An arginine projected from a helix of our target, a DUF2507 domain-containing protein from Thermicanus, with greasy side chains beside it and a lysine-rich strand nearby. The binder was an antibody Fv. Every structure and outcome here was a computer prediction, with no assay behind it.

Target: MSQSLIWFRTEVIPLFLEEYEAPLLYWIGKEIAKREKLNDFISLRLYFEKKGLGRLSIKKKEKDHILLLLHDSPTSSASAASVGTFSLECGLVTYAMEELFQQKGEGSVHWTDTQSESPSLEIKVAFLK

Starting antibody: VH: EVQLVESGGGLVQPGGSLRLSCAASGFSLSYNAMSWVRQAPGKGLEWVSVIDLAGSTDYADSVKGRFTISRHNSKNTLYLQMNSLRAEDTAVYYCARDDGVLDVWGQGTTVTVSS VL: DIVMTQSPSFLSASVGDRVTITCRASQGIGRLLAWYQQKPGKAPKLLIYAISKLFSGVPSRFSGSGSGTEFTLTISSLQPEDFATYYCQQGFIGEPLTFGQGTKLEIK

Computed backbone of the complex, before any changes:
């Protein structure tokens, strides 16, 4: 992935969108997942790999939520990256998990501590009852 | 090439113990949940156990308390410790990668529990 | 546990036939339904995941459908290599994995 694309995503987009970055990227992620028919984990993982977004793993499945890890994201190693940066990935994941489990949910993103240069992200989809 | 190879099967007396191994290549066990599935002679598939990325484990009721799933990430190897074996544990044991479904299977290792 | 019930348990058919195997779950399982093919002496192979999506390398004569608690595997024109045992499987969140009892498809 070129440095200019990482720079654009982590520095330009946040400056332009300010407080709208997270909600807009989240919505866009859901729309992309819908159009691409990402409605299961295998399709979602393959899409992330194809688009260079990183490698997804299912960390844990619970009755009221699912936890995923995103590894090797080229964007996550950028010093300017924040959790808001990954609202796009969060939207993609949330839509796919909602479709997979046939339940509405809400996605959130947290950094995880890693020993690698490229820290992992935890994406949680909490299902509404 | 993604591959799983089981080993450690054999003949064992009732009440005995056996440890199965599953060597993974072409992918890392640290990024996938892993399952054991067994198949008794002439019977269907029975899920046995799973270990997830967080290290949480779950077991079928028929083996709970007797079997322990574990993995050694640096050796890229999954294990199934089977204690207090019974005749009904006689089966081919498969390890499988759990990528949301069981998308990669080993060839299986045979466990026979007989007097 | 979620019980998966396949129908029929045994099916005899000729090359070229259209065959249908049904799987019923004891509760809703979302899209967490897979189908496996197993030939004698071999490990199972994944055919279909997420109800209807073909796994890599699976011929297009295989298809899956269904929703809620009822699911179907269809082979549109049976080939000699399709004689095998077929299993459905659920992986619903918070539940142990379970398989259907299997459907043995034999040559007539």
């Amino acid at each position: 992935m070129s440095q200019s694309l990482i720079w654009f995503r982590t520095e330009v987009i946040p400056l332009f969108l300010e407080e709208y970055e997270a909600p807009l990227l989240y919505w866009i992620g859901k729309e992309i997942a819908k159009r691409e028919k990402l409605n299961d984990f295998i399709s979602l993982r393959l899409y992330f790999e194809k688009k260079g977004l990183g490698r997804l793993s299912i960390k844990k499945k619970e009755k009221d939520h699912i936890l995923l890890l995103l590894h090797d994201s080229p964007t996550s190693s950028a010093s300017a990256a924040s959790v808001g940066t990954f609202s796009l990935e969060c939207g993609l994941v949330t839509y796919a998990m909602e479709e997979l489990f046939q339940q509405k949910g809400e996605g959130s993103v947290h950094w995880t501590d890693t020993q690698s240069e490229s820290p992992s992200l935890e994406i949680k989809v909490a299902f509404l009852k | 090439e993604v591959q799983l190879v089981e080993s450690g099967g054999g003949l064992v007396q009732p009440g005995g113990s056996l440890r199965l191994s599953c060597a993974a290549s072409g992918f890392s066990l640290s990024y996938n949940a892993m399952s054991w599935v067994r198949q008794a002679p002439g019977k269907g598939l029975e899920w046995v156990s799973v270990i997830d990325l967080a290290g949480s484990t779950d077991y079928a009721d028929s083996v709970k308390g007797r079997f322990t799933i574990s993995r050694h990430n640096s050796k890229n190897t999954l294990y199934l410790q089977m204690n207090s074996l019974r005749a009904e544990d006689t089966a081919v044991y498969y390890c499988a990668r759990d990528d949301g479904v069981l998308d990669v299977w080993g060839q299986g290792t045979t466990v026979t529990v007989s007097s | 546990d979620i019980v998966m019930t396949q129908s029929p348990s045994f099916l005899s058919a000729s090359v070229g036939d259209r065959v249908t195997i049904t799987c019923r779950a004891s509760q809703g399982i979302g899209r967490l339904l897979a189908w496996y093919q197993q030939k004698p002496g071999k490990a199972p192979k994944l055919l279909i995941y997420a109800i209807s999506k073909l796994f890599s390398g699976v011929p297009s004569r295989f298809s899956g459908s269904g929703s809620g608690t009822e699911f179907t595997l269809t082979i549109s024109s049976l080939q000699p290599e399709d004689f095998a045992t077929y299993y459905c499987q659920q992986g619903f969140i918070g539940e142990p994995l379970t398989f259907g009892q299997g459907t043995k498809l034999e040559i007539k």

We number each chain sequentially and mark antibody residues heavy or light; unmarked residues are the target's. That arginine was Arg45, and it faced heavy Asp99. The heavy chain also met the strand around Lys59, while the light chain covered Asp40, Leu100 and Phe101. The starting antibody served as the first lead.

## Candidate 1

We begin with glycine in place of light Arg31, which lay against Asn39, Glu99 and Leu100, and leucine in place of light Phe92, which touched Phe101. Predicted binding was reduced. Leucine still reached Phe101, but glycine kept only a backbone hydrogen bond to Leu100, so lost packing may have been the cost.

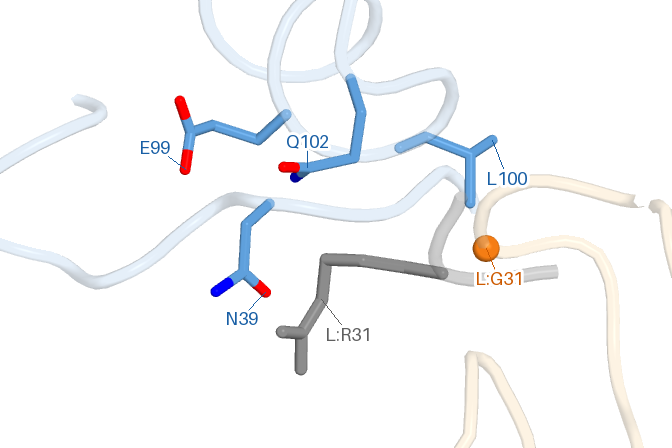
Glycine in place of light Arg31 near Asn39, Glu99 and Leu100, with old side chains gray, new ones orange and target residues blue. Dashes in these pictures mark polar contacts in a single prediction; some don't hold up in repeat predictions, and the text doesn't count them.

## Candidate 2

Glutamate came in place of heavy Asp99, which touched Phe41 and paired with Arg45. Lysines came in place of light Gly30, which grazed Leu100, Phe101 and Gln102, and light Gly91, whose backbone bonded to Lys61. The candidate was predicted to bind far more weakly. No reliable pose emerged; perhaps long, charged side chains did not fit where glycines had been.

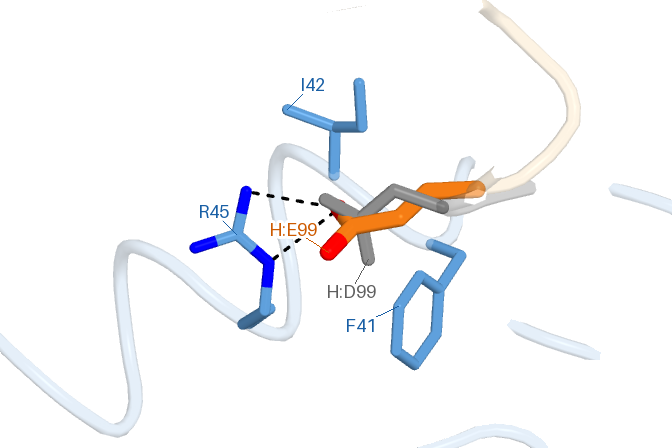
Glutamate in place of heavy Asp99, beside Phe41, Ile42 and Arg45.

## Candidate 3

Next was histidine in place of heavy Tyr31, which touched His71 and made a backbone hydrogen bond with Ser57. Predicted binding was essentially unchanged. Histidine gave up both contacts and leaned on Arg55, apparently an even trade.

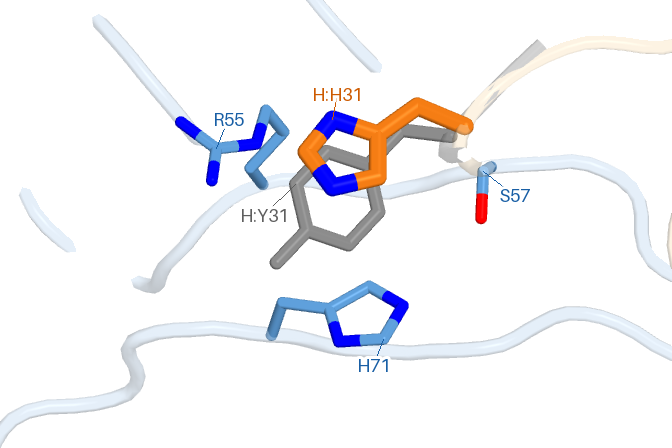
Histidine in place of heavy Tyr31, with Arg55, Ser57 and His71.

## Candidate 4

This candidate had methionine in place of light Leu32, which rested on Leu100 and Phe101, and proline in place of light Phe92, another neighbor of Phe101. Predicted affinity stayed about level. Both newcomers kept those contacts, suggesting that this greasy patch accepted several nonpolar shapes.

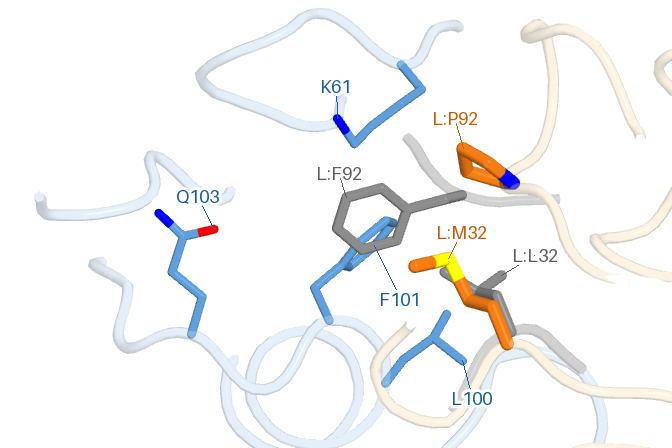
Methionine in place of light Leu32 and proline in place of light Phe92, near Leu100 and Phe101.

## Candidate 5

Now consider tryptophan in place of heavy Asp99, the partner of Phe41 and Arg45. The swap was expected to make little difference to affinity. The large ring spread across Phe41, Arg45, Leu56, Ser57 and Ile58, and that packing probably offset the lost salt bridge. None of these candidates had displaced the starting antibody.

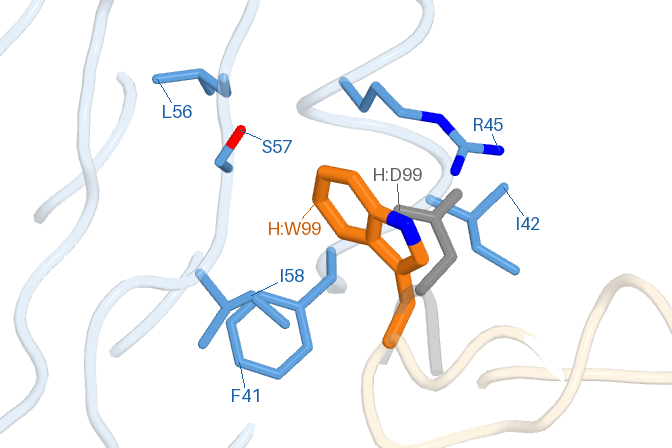
Tryptophan in place of heavy Asp99, among Phe41, Arg45, Leu56, Ser57 and Ile58.

## Candidate 6

Here leucine stood in place of heavy Asp99, again by Phe41 and Arg45. With it came valine in place of light Ile29 and asparagine in place of light Ser52, where neither original had a lasting target contact. The candidate was predicted to bind more tightly and became the current lead.

Leucine settled against Phe41 and Ile42, and heavy Asn32 picked up a hydrogen bond to Arg45. Light Val29 only brushed Leu100, and light Asn52 made no lasting contact. Covering greasy surface while a neighbor served the arginine was a plausible gain, though the swaps were never separated.

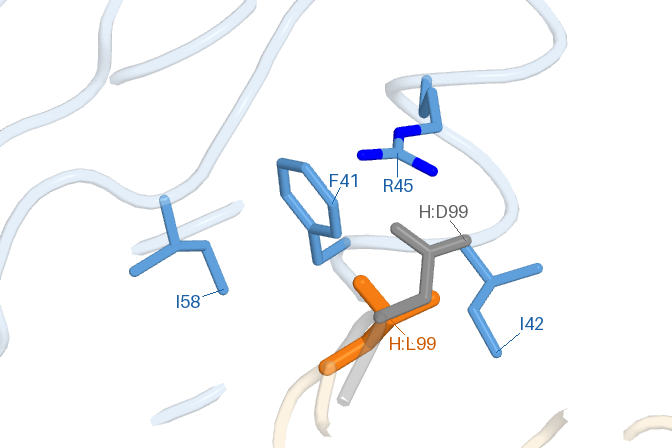
Leucine in place of heavy Asp99, with Phe41, Ile42, Arg45 and Ile58.

## Candidate 7

Phenylalanines came in place of heavy Tyr31, which met Ser57, Leu69 and His71, and heavy Asp52, which grazed Lys59 and Lys60. Leucine came in place of light Tyr49, which covered Asp40 and Ile42. Together they were expected to reduce affinity. Light Leu49 kept its partners, but heavy Phe31 retained only His71. Heavy Phe52 leaned on Lys60, which lost its hydrogen bond to heavy Ser56. That lysine may have preferred polar company.

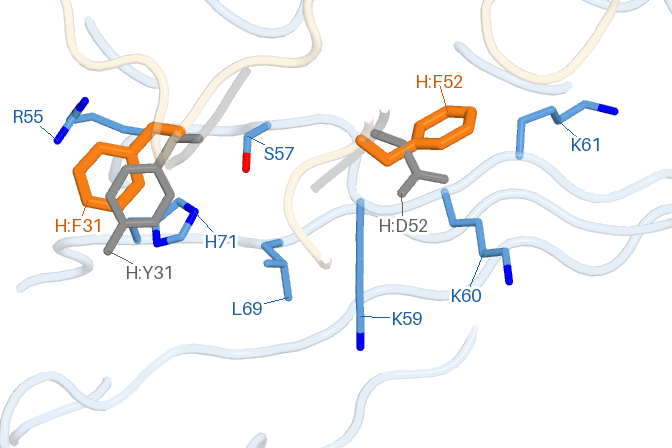
Phenylalanines in place of heavy Tyr31 and Asp52, near Ser57, Lys59, Lys60, Leu69 and His71.

## Candidate 8

Take lysine in place of heavy Asp52, at the edge of Lys59 and Lys60, and arginine in place of light Ala50, which sat against Asp40. Predicted binding was sharply reduced. The model found no convincing pose. Lysine facing lysines could have been repelled, and arginine, despite suiting an aspartate, could have been too bulky.

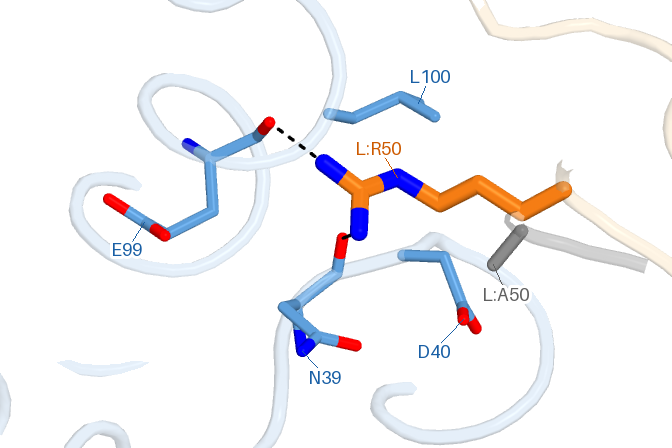
Arginine in place of light Ala50, near Asn39, Asp40, Glu99 and Leu100.

## Candidate 9

Threonine came in place of heavy Tyr31, the partner of Ser57, Leu69 and His71, and lysine in place of light Tyr49, over Asp40 and Ile42. The pair was expected to hurt binding badly. With no dependable pose, we could only suspect that removing a ring from each chain cost too much packing.

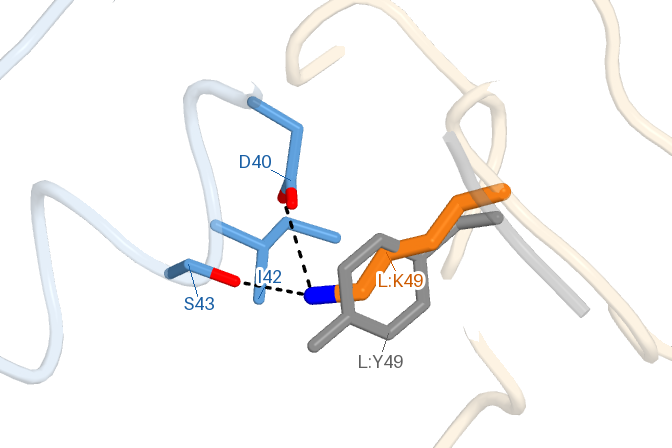
Lysine in place of light Tyr49, beside Asp40, Ile42 and Ser43.

## Candidate 10

Glutamines stood in place of heavy Leu53, which touched Ile58 and Lys59, and heavy Ala54, which grazed Lys59. Asparagine stood in place of light Arg31, against Asn39, Glu99 and Leu100. These swaps were predicted to diminish binding greatly. The pose shifted, the glutamines only skimmed the strand, and heavy Tyr31 lost its contacts. Light Asn31 gained hydrogen bonds to the backbones of Asn39 and Glu99, apparently too little to offset the loosened heavy chain.

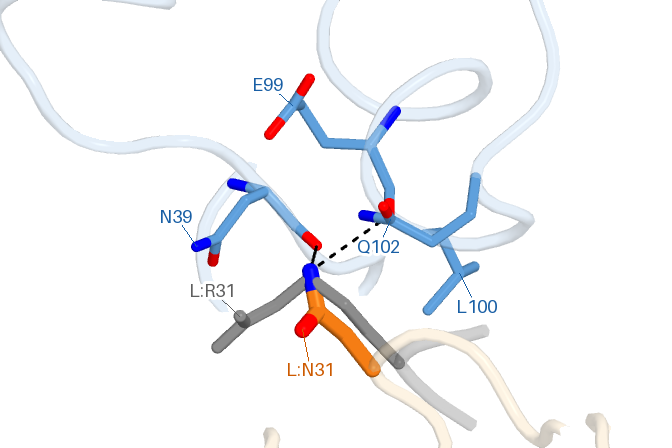
Asparagine in place of light Arg31, with Asn39, Glu99, Leu100 and Gln102.

## Candidate 11

This one combined serine in place of heavy Asn32, which bonded to Arg45; tyrosine in place of heavy Leu99, on Phe41 and Ile42; and lysine in place of light Arg31, on Asn39, Glu99 and Leu100. It was predicted to bind much more weakly. Lysine preserved the old contacts, but serine let go of Arg45, and tyrosine traded Ile42 for packing against that arginine. Losing the hydrogen bond and the greasy contact together may explain the drop.

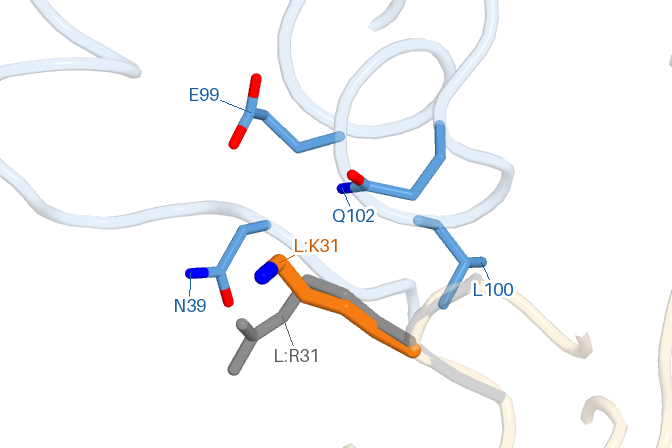
Lysine in place of light Arg31, near Asn39, Glu99, Leu100 and Gln102.

## Candidate 12

Then came serine in place of light Glu95, which had no lasting contact with the target. Predicted binding was improved, making this the current lead. Serine made no lasting contact either, so the contacts did not explain the gain; an effect on loop shape or overall charge was possible.

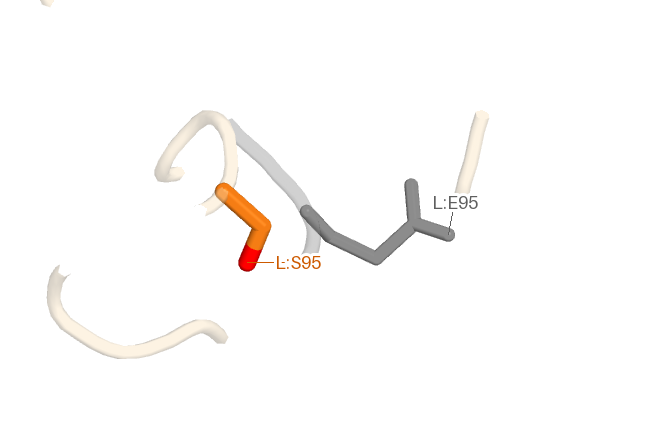
Serine in place of light Glu95, with no target residue close enough to draw.

## Candidate 13

Aspartate came in place of heavy Asn32, the hydrogen-bond partner of Arg45, and alanine in place of light Gly30, which brushed Leu100 and Gln102. The pair was expected to enhance affinity and was carried forward in the current lead. Aspartate formed a salt bridge with Arg45, and alanine's methyl group met Phe101 and Gln102. Either could have helped, since each strengthened a contact with little added bulk.

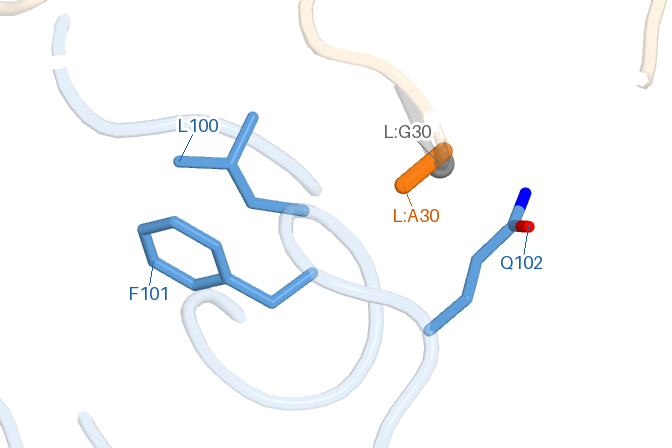
Alanine in place of light Gly30, beside Leu100, Phe101 and Gln102.

## Candidate 14

We return to lysine in place of heavy Asp52, which by now formed a salt bridge with Lys60, this time with glutamine in place of light Arg31, on Asn39, Glu99 and Leu100. The swaps were predicted to diminish binding. Lysine only grazed Lys59, and the backbone bonds from heavy Leu53 and Ala54 to Lys59 vanished, plausibly through charge repulsion. Glutamine held on to Leu100 alone.

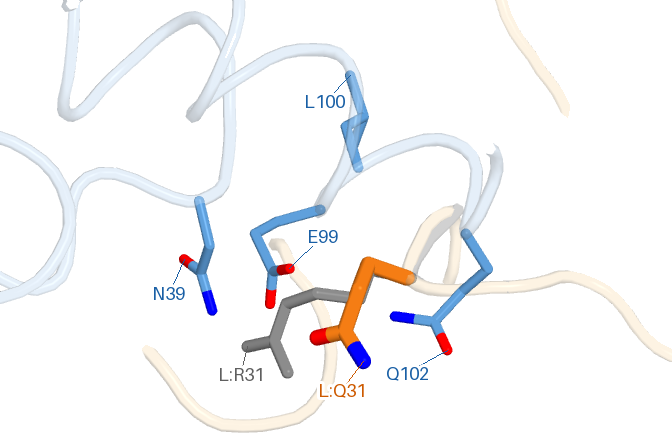
Glutamine in place of light Arg31, with Asn39, Glu99, Leu100 and Gln102.

## Candidate 15

Tryptophan came in place of heavy Leu53, which lay along Lys59 and bonded to its backbone. Asparagines came in place of light Arg31, on Asn39, Glu99 and Leu100, and light Ala50, on Asp40. The candidate was predicted to bind far more weakly. Tryptophan reached Leu69 but lost the backbone bond, while light Asn31 bonded to the Glu99 backbone and light Asn50 to Asn39. The new contacts perhaps could not repay a poorer fit along the strand.

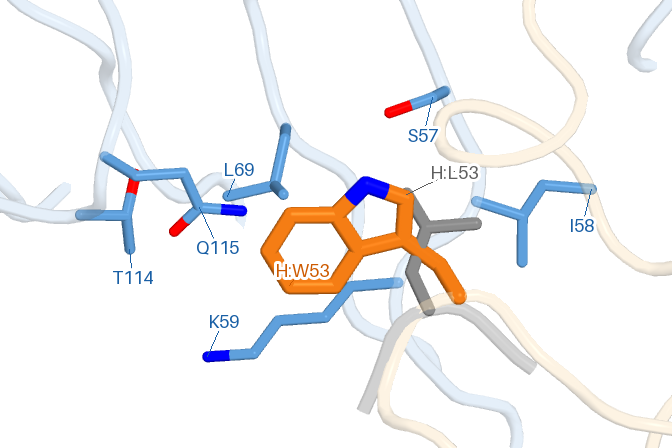
Tryptophan in place of heavy Leu53, near Ser57, Ile58, Lys59 and Leu69.

## The design and its target

Candidate 13 was the best overall, with a confidently modelled interface and predicted binding far tighter than at the start. It carried the new residues heavy Asp32 and Leu99 and light Val29, Ala30, Asn52 and Ser95.

Final antibody: VH: EVQLVESGGGLVQPGGSLRLSCAASGFSLSYDAMSWVRQAPGKGLEWVSVIDLAGSTDYADSVKGRFTISRHNSKNTLYLQMNSLRAEDTAVYYCARDLGVLDVWGQGTTVTVSS VL: DIVMTQSPSFLSASVGDRVTITCRASQGVARLLAWYQQKPGKAPKLLIYAINKLFSGVPSRFSGSGSGTEFTLTISSLQPEDFATYYCQQGFIGSPLTFGQGTKLEIK

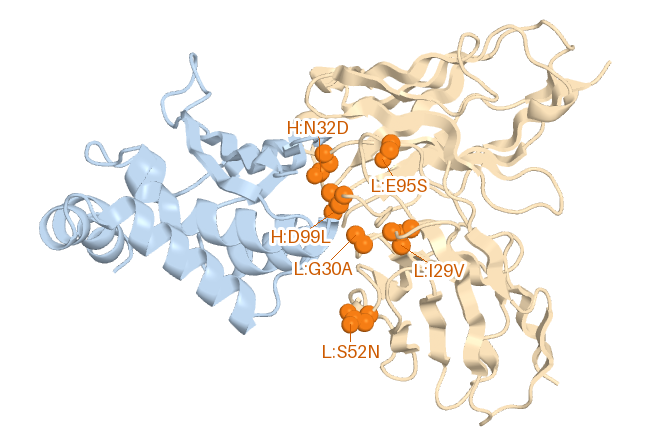
The whole final complex, target pale blue and antibody pale orange, with side chains that differ from the start as orange spheres.

So what did this target want? The predictions favored acids at heavy 32 and 52, facing Arg45 and Lys60, and leucine at heavy 99, on Phe41 and Ile42. Along the strand they favored a ring at heavy 31, with heavy Leu53 and Ala54 bonding to the Lys59 backbone.

Around Leu100 and Phe101, they favored nonpolar side chains at light 30, 32 and 92, and arginine at light 31, whose replacements all came with other swaps. Light Tyr49 and Ala50 covered Asp40, while light Lys53, never varied, paired with it. Away from the contacts, serine was preferred to glutamate at light 95.

With the caution that these changes came in groups, the predictions argued against positive charge facing the lysine-rich strand, against larger side chains at light 50 or heavy 53, and against giving up packing merely to add hydrogen bonds.